Side-chain changes in an antibody Fv designed against GpW

The target was the GpW protein from Hyphomicrobiales: MSVDWTNPCARAAALRTAYFELLSGAGEVSIRHRSGETDREVSFAASDLGRLRQEMQSAEDACLVVSGRAPIRRRGSISAGRM

The starting design was an antibody Fv: VH: EVQLVESGGGLIQPGGSLRLSCAASGLTIGFYLMSWVRQAPGKGLEWVSVIIDESKIHYADSVKGRFTISRDNSKNTLYLQMNSLRAEDTAVYYCARIRPSLDSWGQGTLVTVSS VL: DIQMTQSPSSLSASVGDRVTITCQASQDGNTYLNWYQQKPGKAPKLLIYDISTLYTGVPSRFSGSGSGTDFTFTISSLQPEDIATYYCQQVRNYRITFGQGTRLEIK

Here is the predicted structure of the unmutated complex.
Amino acid sequence: MSVDWTNPCARAAALRTAYFELLSGAGEVSIRHRSGETDREVSFAASDLGRLRQEMQSAEDACLVVSGRAPIRRRGSISAGRM
Amino acid sequence: EVQLVESGGGLIQPGGSLRLSCAASGLTIGFYLMSWVRQAPGKGLEWVSVIIDESKIHYADSVKGRFTISRDNSKNTLYLQMNSLRAEDTAVYYCARIRPSLDSWGQGTLVTVSS
Amino acid sequence: DIQMTQSPSSLSASVGDRVTITCQASQDGNTYLNWYQQKPGKAPKLLIYDISTLYTGVPSRFSGSGSGTDFTFTISSLQPEDIATYYCQQVRNYRITFGQGTRLEIK
Repeated sequence: MSVDWTNPCARAAALRTAYFELLSGAGEVSIRHRSGETDREVSFAASDLGRLRQEMQSAEDACLVVSGRAPIRRRGSISAGRM
Repeated sequence: EVQLVESGGGLIQPGGSLRLSCAASGLTIGFYLMSWVRQAPGKGLEWVSVIIDESKIHYADSVKGRFTISRDNSKNTLYLQMNSLRAEDTAVYYCARIRPSLDSWGQGTLVTVSS
Repeated sequence: DIQMTQSPSSLSASVGDRVTITCQASQDGNTYLNWYQQKPGKAPKLLIYDISTLYTGVPSRFSGSGSGTDFTFTISSLQPEDIATYYCQQVRNYRITFGQGTRLEIK
């Protein structure tokens, strides 16, 4: 069953599930996904946790945008204060 | 600003039921991994439950079968239904988001289970 | 499943001291250990995730290291505001597990 990779909310949900599985001790997790007519599989080994997290957070931010909410900024935000 | 506010705690007799709520602002509860964690007075942290999505939920063995985590995305609220309460369930109950780990916590609501 | 044992259970140190707390997991197989700070009467705060990565806004005097079953949390120069209880935490088999906590006080 493949995930619609063009839908950021579906992508975020799949990545979140994979993230918790890696945190839980899985050696590798895989997601089947599609973009248009292209069907692919992405795999994350335990050593890929950081990359998986970044992709998950990016997808979550994109889901917020398409749902009418601004993405959460993690760095590079400019404070309203001086200095 | 992310805020999580727990409510619904109180004093209840053993065997009773109680439903905790966690109202969120500054985050959309349905978009994240969410968890309940409890802390008995003077004791350490004990995980209770996690919801990954509505079909992927896990519980600590001590509460499985008695507690149910859920959420209502239209109210942006996470719930913990607690049934068959026991004295050992006495604790402050926190809700928290996992991103990257338990990064946002509420201030907690106290549940006291006593005869 | 996984049991997390912190050492010491409590500790007193002076301002400016280097403080070290250890966390030992009962099983190897998950290398992603996190650390939390909890001040009296407050909710915990995430300090470090994935063994050594500082969470946003956490001062650089905090650090983490370790591998396998043995993990270390360090405060390089203790400050008065670091009075708290510190917890390690891991996930295994879909269960989130905390250490027993280490209470840190100033001499």

The site was largely helical, with the target's Tyr19, Phe20 and Leu23 offering a hydrophobic surface and its Arg16, Arg53 and Glu60 supplying charge. Both antibody chains met at target Phe20, the heavy chain extending towards target Leu64 and the light chain towards target Ser24 and Leu49. Residues were numbered sequentially along each chain, not by an antibody convention. All structures and binding effects described here were computed, and none was measured. Each trial modified the best design so far, called the template.

In the first trial, the verdict on heavy-chain G30E was likely better binding. Like the glycine, the glutamate only grazed target Arg16, while heavy-chain Ile52 lost its contact with target Thr17. An acid near arginine may have been favourable, but the contacts did not explain the gain. The variant became the template.

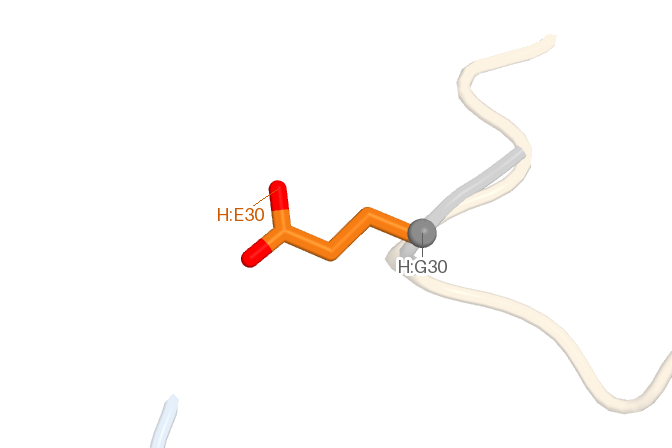
Heavy-chain G30E, with the old side chain gray and the new one orange; target residues, blue in close-ups, were too distant to be drawn. In every panel, a dashed line is a polar contact in that particular model; some don't hold up in repeat predictions, and the text doesn't count them.

The variant with light-chain V91E and Y94A showed greatly reduced predicted binding. The valine had rested against target Phe20, Leu23 and Ser24, and the tyrosine against target Phe20, Glu21 and Ser24. No reliable pose emerged, so new contacts could not be assigned. Placing a charge on this hydrophobic patch while removing an aromatic ring was plausibly costly, and the template was retained.

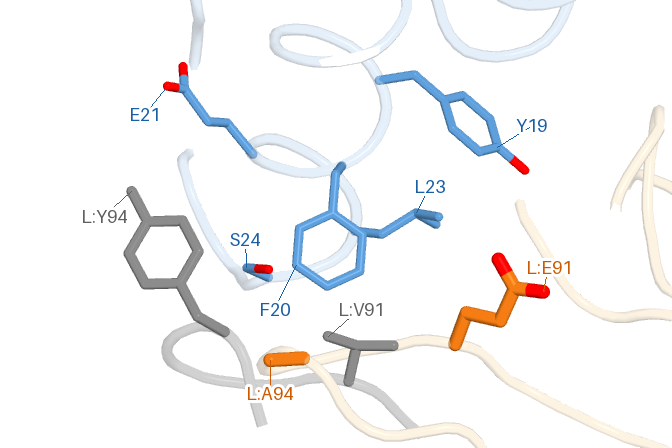
Light-chain V91E and Y94A with target Tyr19, Phe20, Glu21, Leu23 and Ser24.

What heavy-chain I98L and R99F did was strengthen predicted binding. The arginine had contacted target Gln57 and formed salt bridges with target Glu60 and Asp61, whereas the phenylalanine lay against target Arg53, Met56 and Gln57. The leucine brushed target Tyr19, Phe20 and Leu23, where isoleucine had made no lasting contact. Elsewhere, heavy-chain Glu30 gained a salt bridge to target Arg69. Nonpolar burial may have outweighed the lost ion pairs, although neither change was tested alone. Both entered the template.

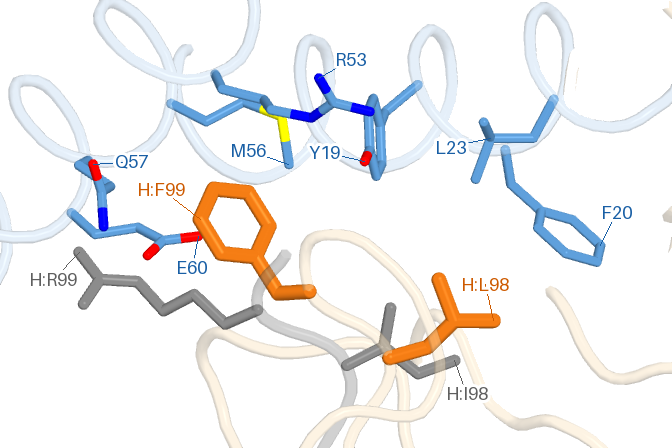
Heavy-chain I98L and R99F with target residues including Tyr19, Phe20, Arg53, Met56 and Gln57.

For heavy-chain F31Y with light-chain Y32W, Y49D and R92L, the prediction was much weaker binding. The pose shifted, and heavy-chain residue 31 left target Glu60, Cys63 and Leu64 for target Cys9, Ala13 and Arg16. Light-chain Tyr32 had covered target Leu22, Leu23, Ala46 and Leu49, of which tryptophan kept only Leu23. The new aspartate paired with target Arg53, apparently without making up for the lost packing, and the leucine remained peripheral. None was kept.

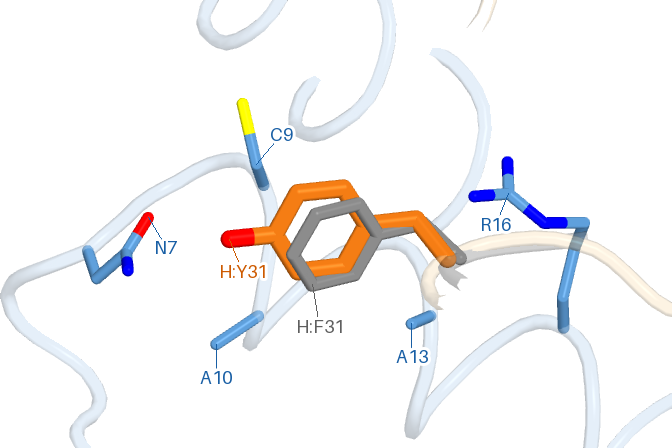
Heavy-chain F31Y near target Cys9, Ala13 and Arg16, with the old binder laid onto the new pose.

The variant combining heavy-chain G26F and P100H with light-chain Y32L and Y49D showed a large fall in modelled binding. It adopted a different pose, in which the histidine hydrogen-bonded to target Arg53 and Arg75 but lacked the proline's backbone bond to target Tyr19. The leucine retained only target Leu23, the aspartate paired with target Arg53, and the phenylalanine scarcely reached the target. The new polar contacts seemed a poor exchange for the original fit, and the template stood.

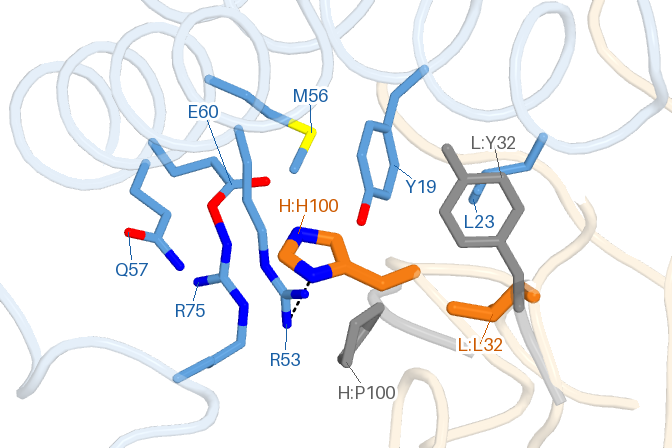
Heavy-chain P100H and light-chain Y32L near target Tyr19, Leu23, Arg53 and Arg75, with the old binder laid onto the new pose.

The effect of heavy-chain I52V and P100F was to reduce predicted binding sharply. The isoleucine had contacted target Arg16 and Phe20, and the proline target Tyr19 and Arg53, but the variant could not be placed with confidence. Replacing a compact, rigid proline may have disturbed the loop, although this trial could not separate the changes. The pair was discarded.

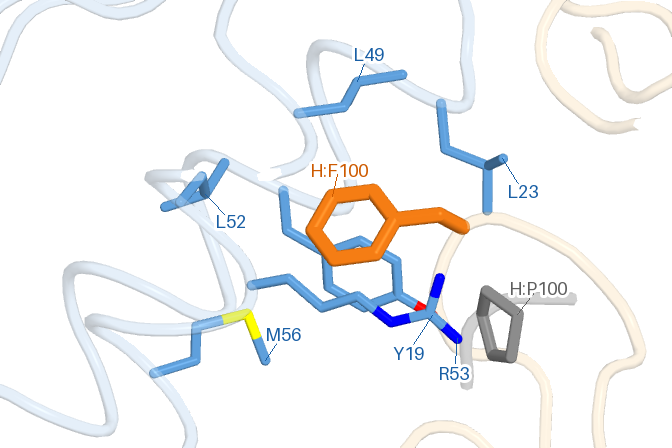
Heavy-chain P100F with target Tyr19, Leu23, Leu49, Leu52, Arg53 and Met56.

The result for light-chain R92Y and N93G was likely worse binding. The tyrosine, like the arginine, only skimmed target Ser24, and the glycine preserved the backbone hydrogen bond to that serine. Light-chain Asn30, however, lost its bond to the backbone of target Leu23. Glycine might have loosened the loop, but the contacts at the changed positions gave no explanation. Neither change was adopted.

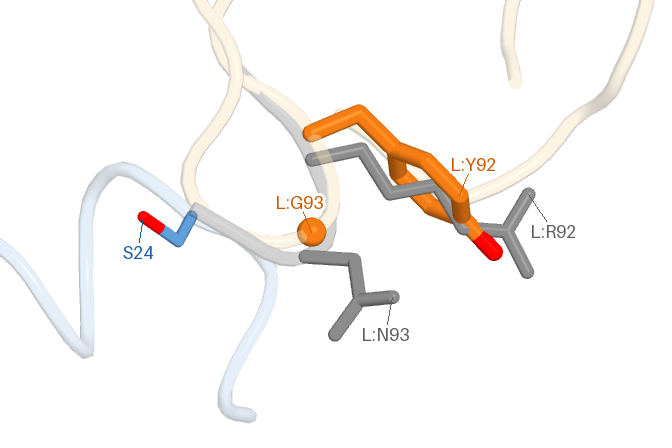
Light-chain R92Y and N93G with target Ser24.

The heavy-chain F31L and I52V variant showed essentially unchanged predicted binding. The leucine kept target Glu60 and Leu64 but lost target Cys63, while the valine kept target Arg16 and Phe20. Each also gained a backbone hydrogen bond to that arginine. Smaller hydrophobic side chains thus appeared adequate here, but the template was not replaced.

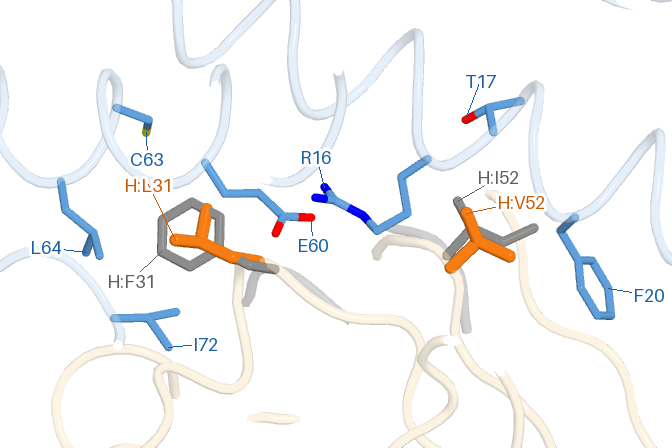
Heavy-chain F31L and I52V with target residues including Arg16, Phe20, Glu60, Cys63 and Leu64.

What heavy-chain H58Y did was leave modelled binding about where it was. Histidine and tyrosine both leaned on target Phe20, suggesting that either ring could serve. The template kept its histidine.

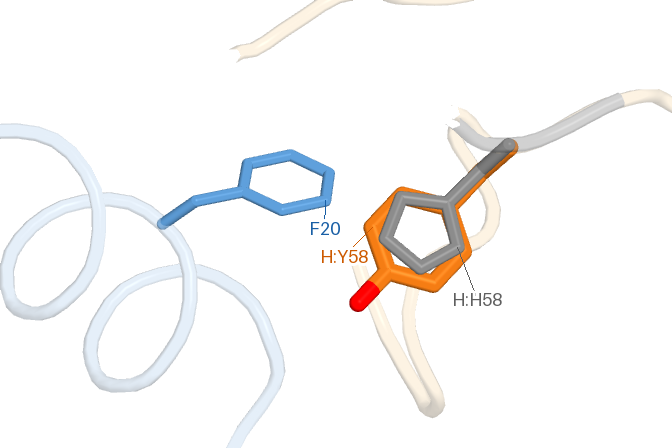
Heavy-chain H58Y with target Phe20.

For heavy-chain K56R with light-chain G29T, the expectation was weaker binding. Arginine contacted target Thr17 as lysine had, but threonine lost the glycine's faint contact with target Gly25. The pose shifted, and target Leu23 lost both its hydrogen bond with light-chain Asn30 and its packing against light-chain Tyr32. A branched residue in place of glycine may have reshaped that loop. The changes were set aside.

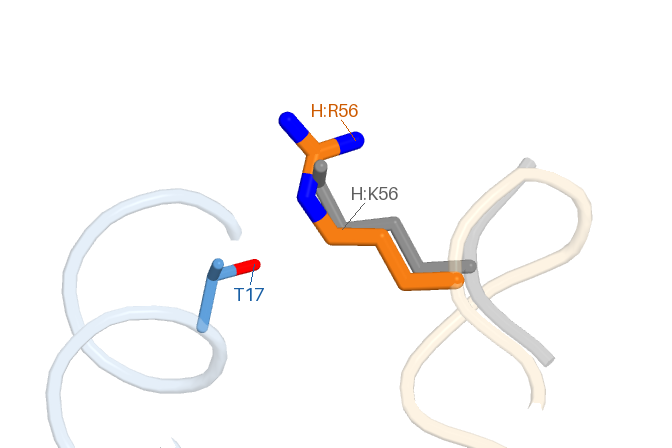
Heavy-chain K56R with target Thr17.

The variant carrying heavy-chain L27F, F31L and Y32N with light-chain D50R showed far poorer predicted binding. The new leucine held target Glu60 and Leu64, and the other heavy-chain positions stayed marginal. Light-chain Asp50, however, had formed a salt bridge with target Arg53, and its replacement merely brushed target Ala46 and Leu49. This charge reversal was the most plausible cause, though it was not isolated. The template was retained.

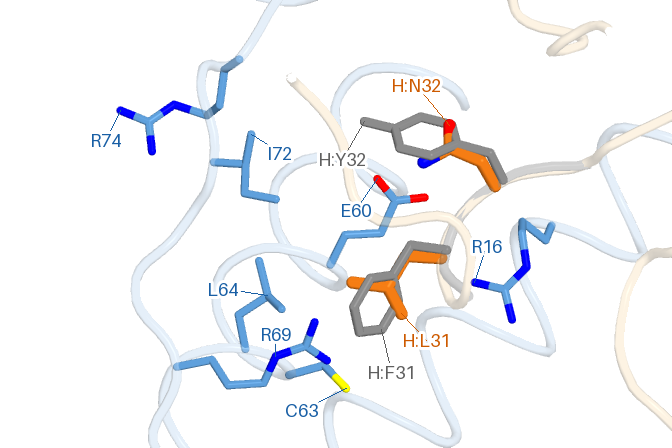
Heavy-chain F31L and Y32N with target residues including Arg16, Glu60, Leu64 and Arg74.

The effect of light-chain Y32D and Y49A was to weaken computed binding greatly. In a shifted pose, the aspartate bonded to target Tyr19 and Arg53 and still touched target Leu23, but gave up target Leu22, Ala46 and Leu49. The alanine no longer reached target Arg53, and heavy-chain Glu30 lost its salt bridge to target Arg69. The tyrosine rings had probably helped to seat the Fv, and they stayed in the template.

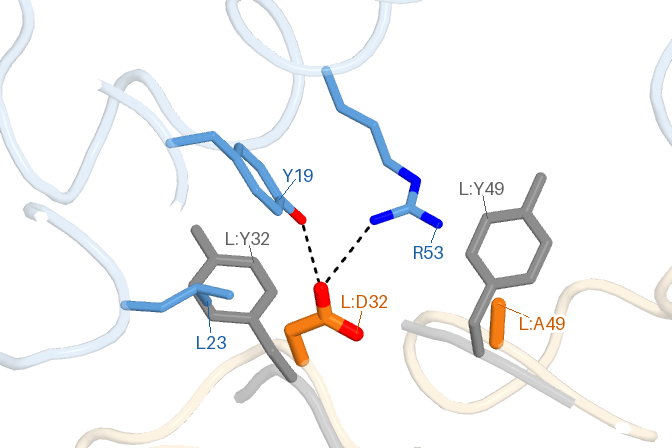
Light-chain Y32D and Y49A near target Tyr19, Leu23 and Arg53, with the old binder laid onto the new pose.

The verdict on heavy-chain L33F and F99V with light-chain N30K and Y32L was likely worse binding. The pose moved, and although the new phenylalanine kept target Arg16 and Phe20, the valine met target Gly81 instead of target Arg53, Met56 and Gln57. Both light-chain positions lost target Leu23 and lay by target Ser24. Removing aromatic side chains from both chains may have let the Fv slide. Nothing was carried forward.

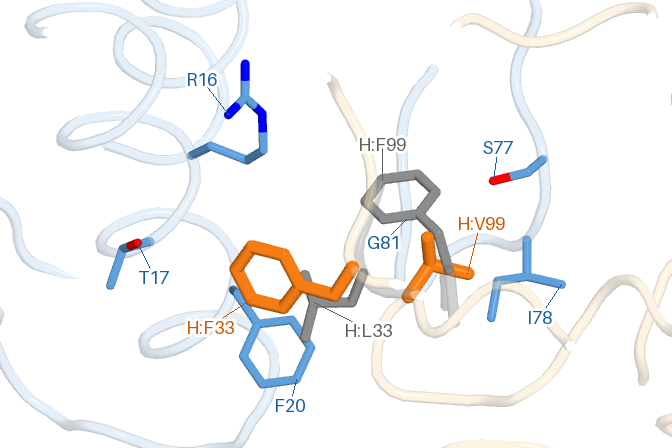
Heavy-chain L33F and F99V near target Arg16, Phe20, Ile78 and Gly81, with the old binder laid onto the new pose.

The variant with heavy-chain F31L, Y32N and I52V and light-chain T31K showed improved predicted binding. The leucine and valine preserved their predecessors' packing, and each added a backbone hydrogen bond to target Arg16. The asparagine remained peripheral, and the lysine just reached target Ala46. Heavy-chain Thr28 and Leu33 gained contacts with target Leu64 and Tyr19, respectively. Because the leucine and valine had been neutral as a pair, the gain presumably required the asparagine, the lysine or both, perhaps indirectly. All four changes entered the template.

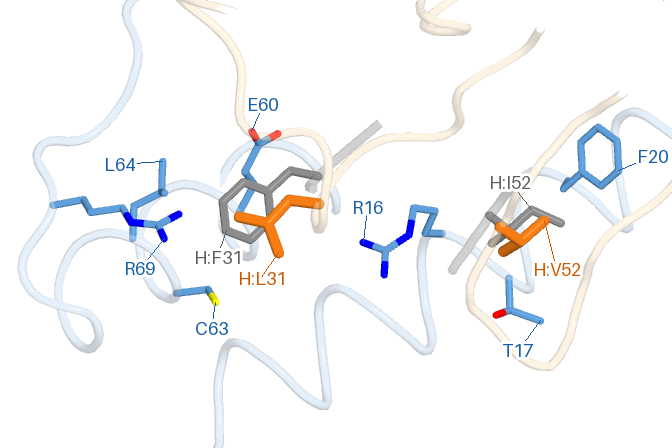
Heavy-chain F31L and I52V with target residues including Arg16, Phe20, Glu60, Leu64 and Arg69.

What heavy-chain V52R did was cut predicted binding severely. The arginine still touched target Phe20 but lost the valine's packing and backbone bond with target Arg16. As the pose shifted, heavy-chain Leu31 also lost its bond to that residue. A long cationic side chain probably fitted poorly beside the target's own arginine, where isoleucine and valine had both been accommodated. The valine was kept.

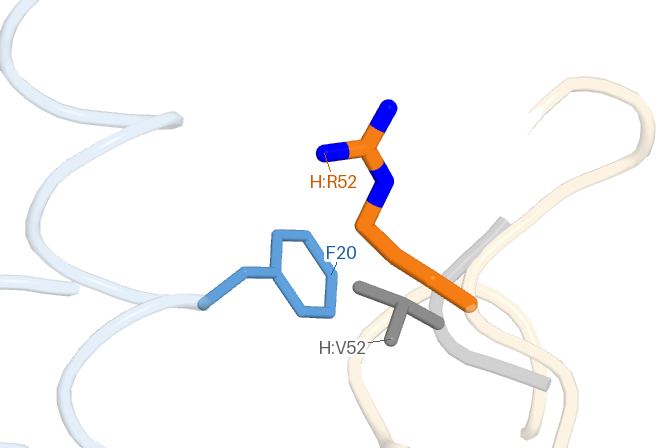
Heavy-chain V52R near target Phe20, with the old binder laid onto the new pose.

For heavy-chain L31V and N32D, the prediction was weaker binding. The valine retained target Arg16, Glu60 and Leu64 but not target Cys63. The aspartate, unlike the asparagine, formed a salt bridge with target Arg74, but it also placed negative charge near target Glu60. Since losing the cysteine contact had been tolerated earlier, repulsion was a plausible cause, though not a demonstrated one. The template stood.

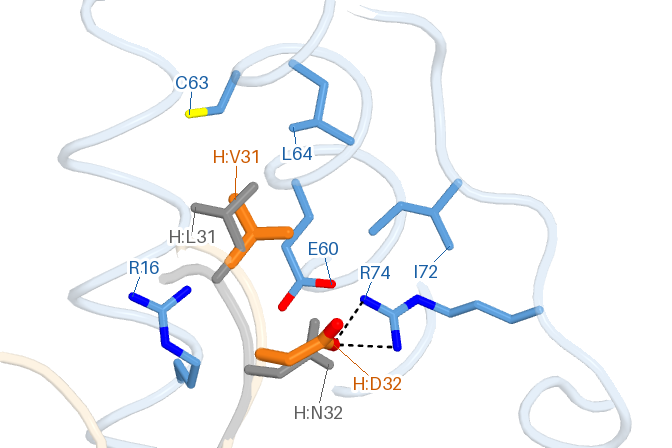
Heavy-chain L31V and N32D with target Arg16, Glu60, Cys63, Leu64, Ile72 and Arg74.

The best design overall came from the fourteenth trial and carried heavy-chain G30E, F31L, Y32N, I52V, I98L and R99F with light-chain T31K. Its interface was modelled with confidence, and it was predicted to bind far better than the starting design.

Its sequence was: VH: EVQLVESGGGLIQPGGSLRLSCAASGLTIELNLMSWVRQAPGKGLEWVSVIVDESKIHYADSVKGRFTISRDNSKNTLYLQMNSLRAEDTAVYYCARLFPSLDSWGQGTLVTVSS VL: DIQMTQSPSSLSASVGDRVTITCQASQDGNKYLNWYQQKPGKAPKLLIYDISTLYTGVPSRFSGSGSGTDFTFTISSLQPEDIATYYCQQVRNYRITFGQGTRLEIK

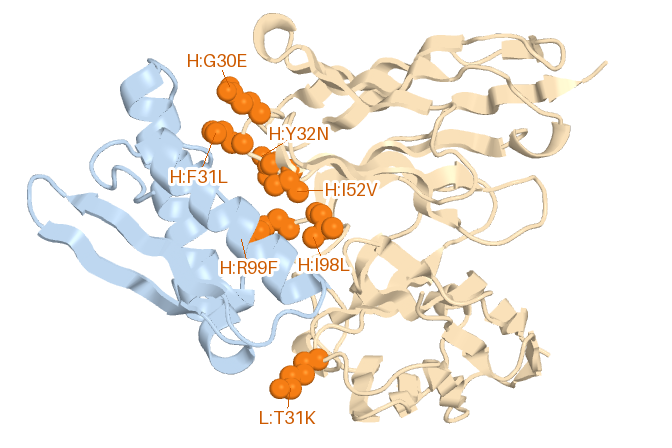
The final complex, with the target pale blue, the binder pale orange and the side chains that differ from the start as orange spheres.

Taken together, the predictions favoured a hydrophobic enclosure for target Phe20, built from heavy-chain Leu33, Val50, valine or isoleucine at 52 and histidine or tyrosine at 58, with light-chain Val91 and Tyr94. They favoured light-chain Tyr32 over target Leu23, Ala46 and Leu49, and leucine or phenylalanine at heavy-chain position 31 against target Glu60, Cys63 and Leu64. Target Arg53 was best served by the rings of heavy-chain Phe99 and Pro100 and light-chain Tyr49, with light-chain Asp50 as its counter-charge. Backbone hydrogen bonds to target Arg16, Tyr19 and Ser24 completed the interface.

The predictions disfavoured arginine at heavy-chain position 52. With less certainty, because the changes came in groups, they also disfavoured charge on the hydrophobic patch, like charges beside target Arg53 or Glu60, and replacement of heavy-chain Pro100 or the light-chain interface tyrosines. Across these trials, they favoured well-seated hydrophobic and aromatic packing over new salt bridges gained at its expense.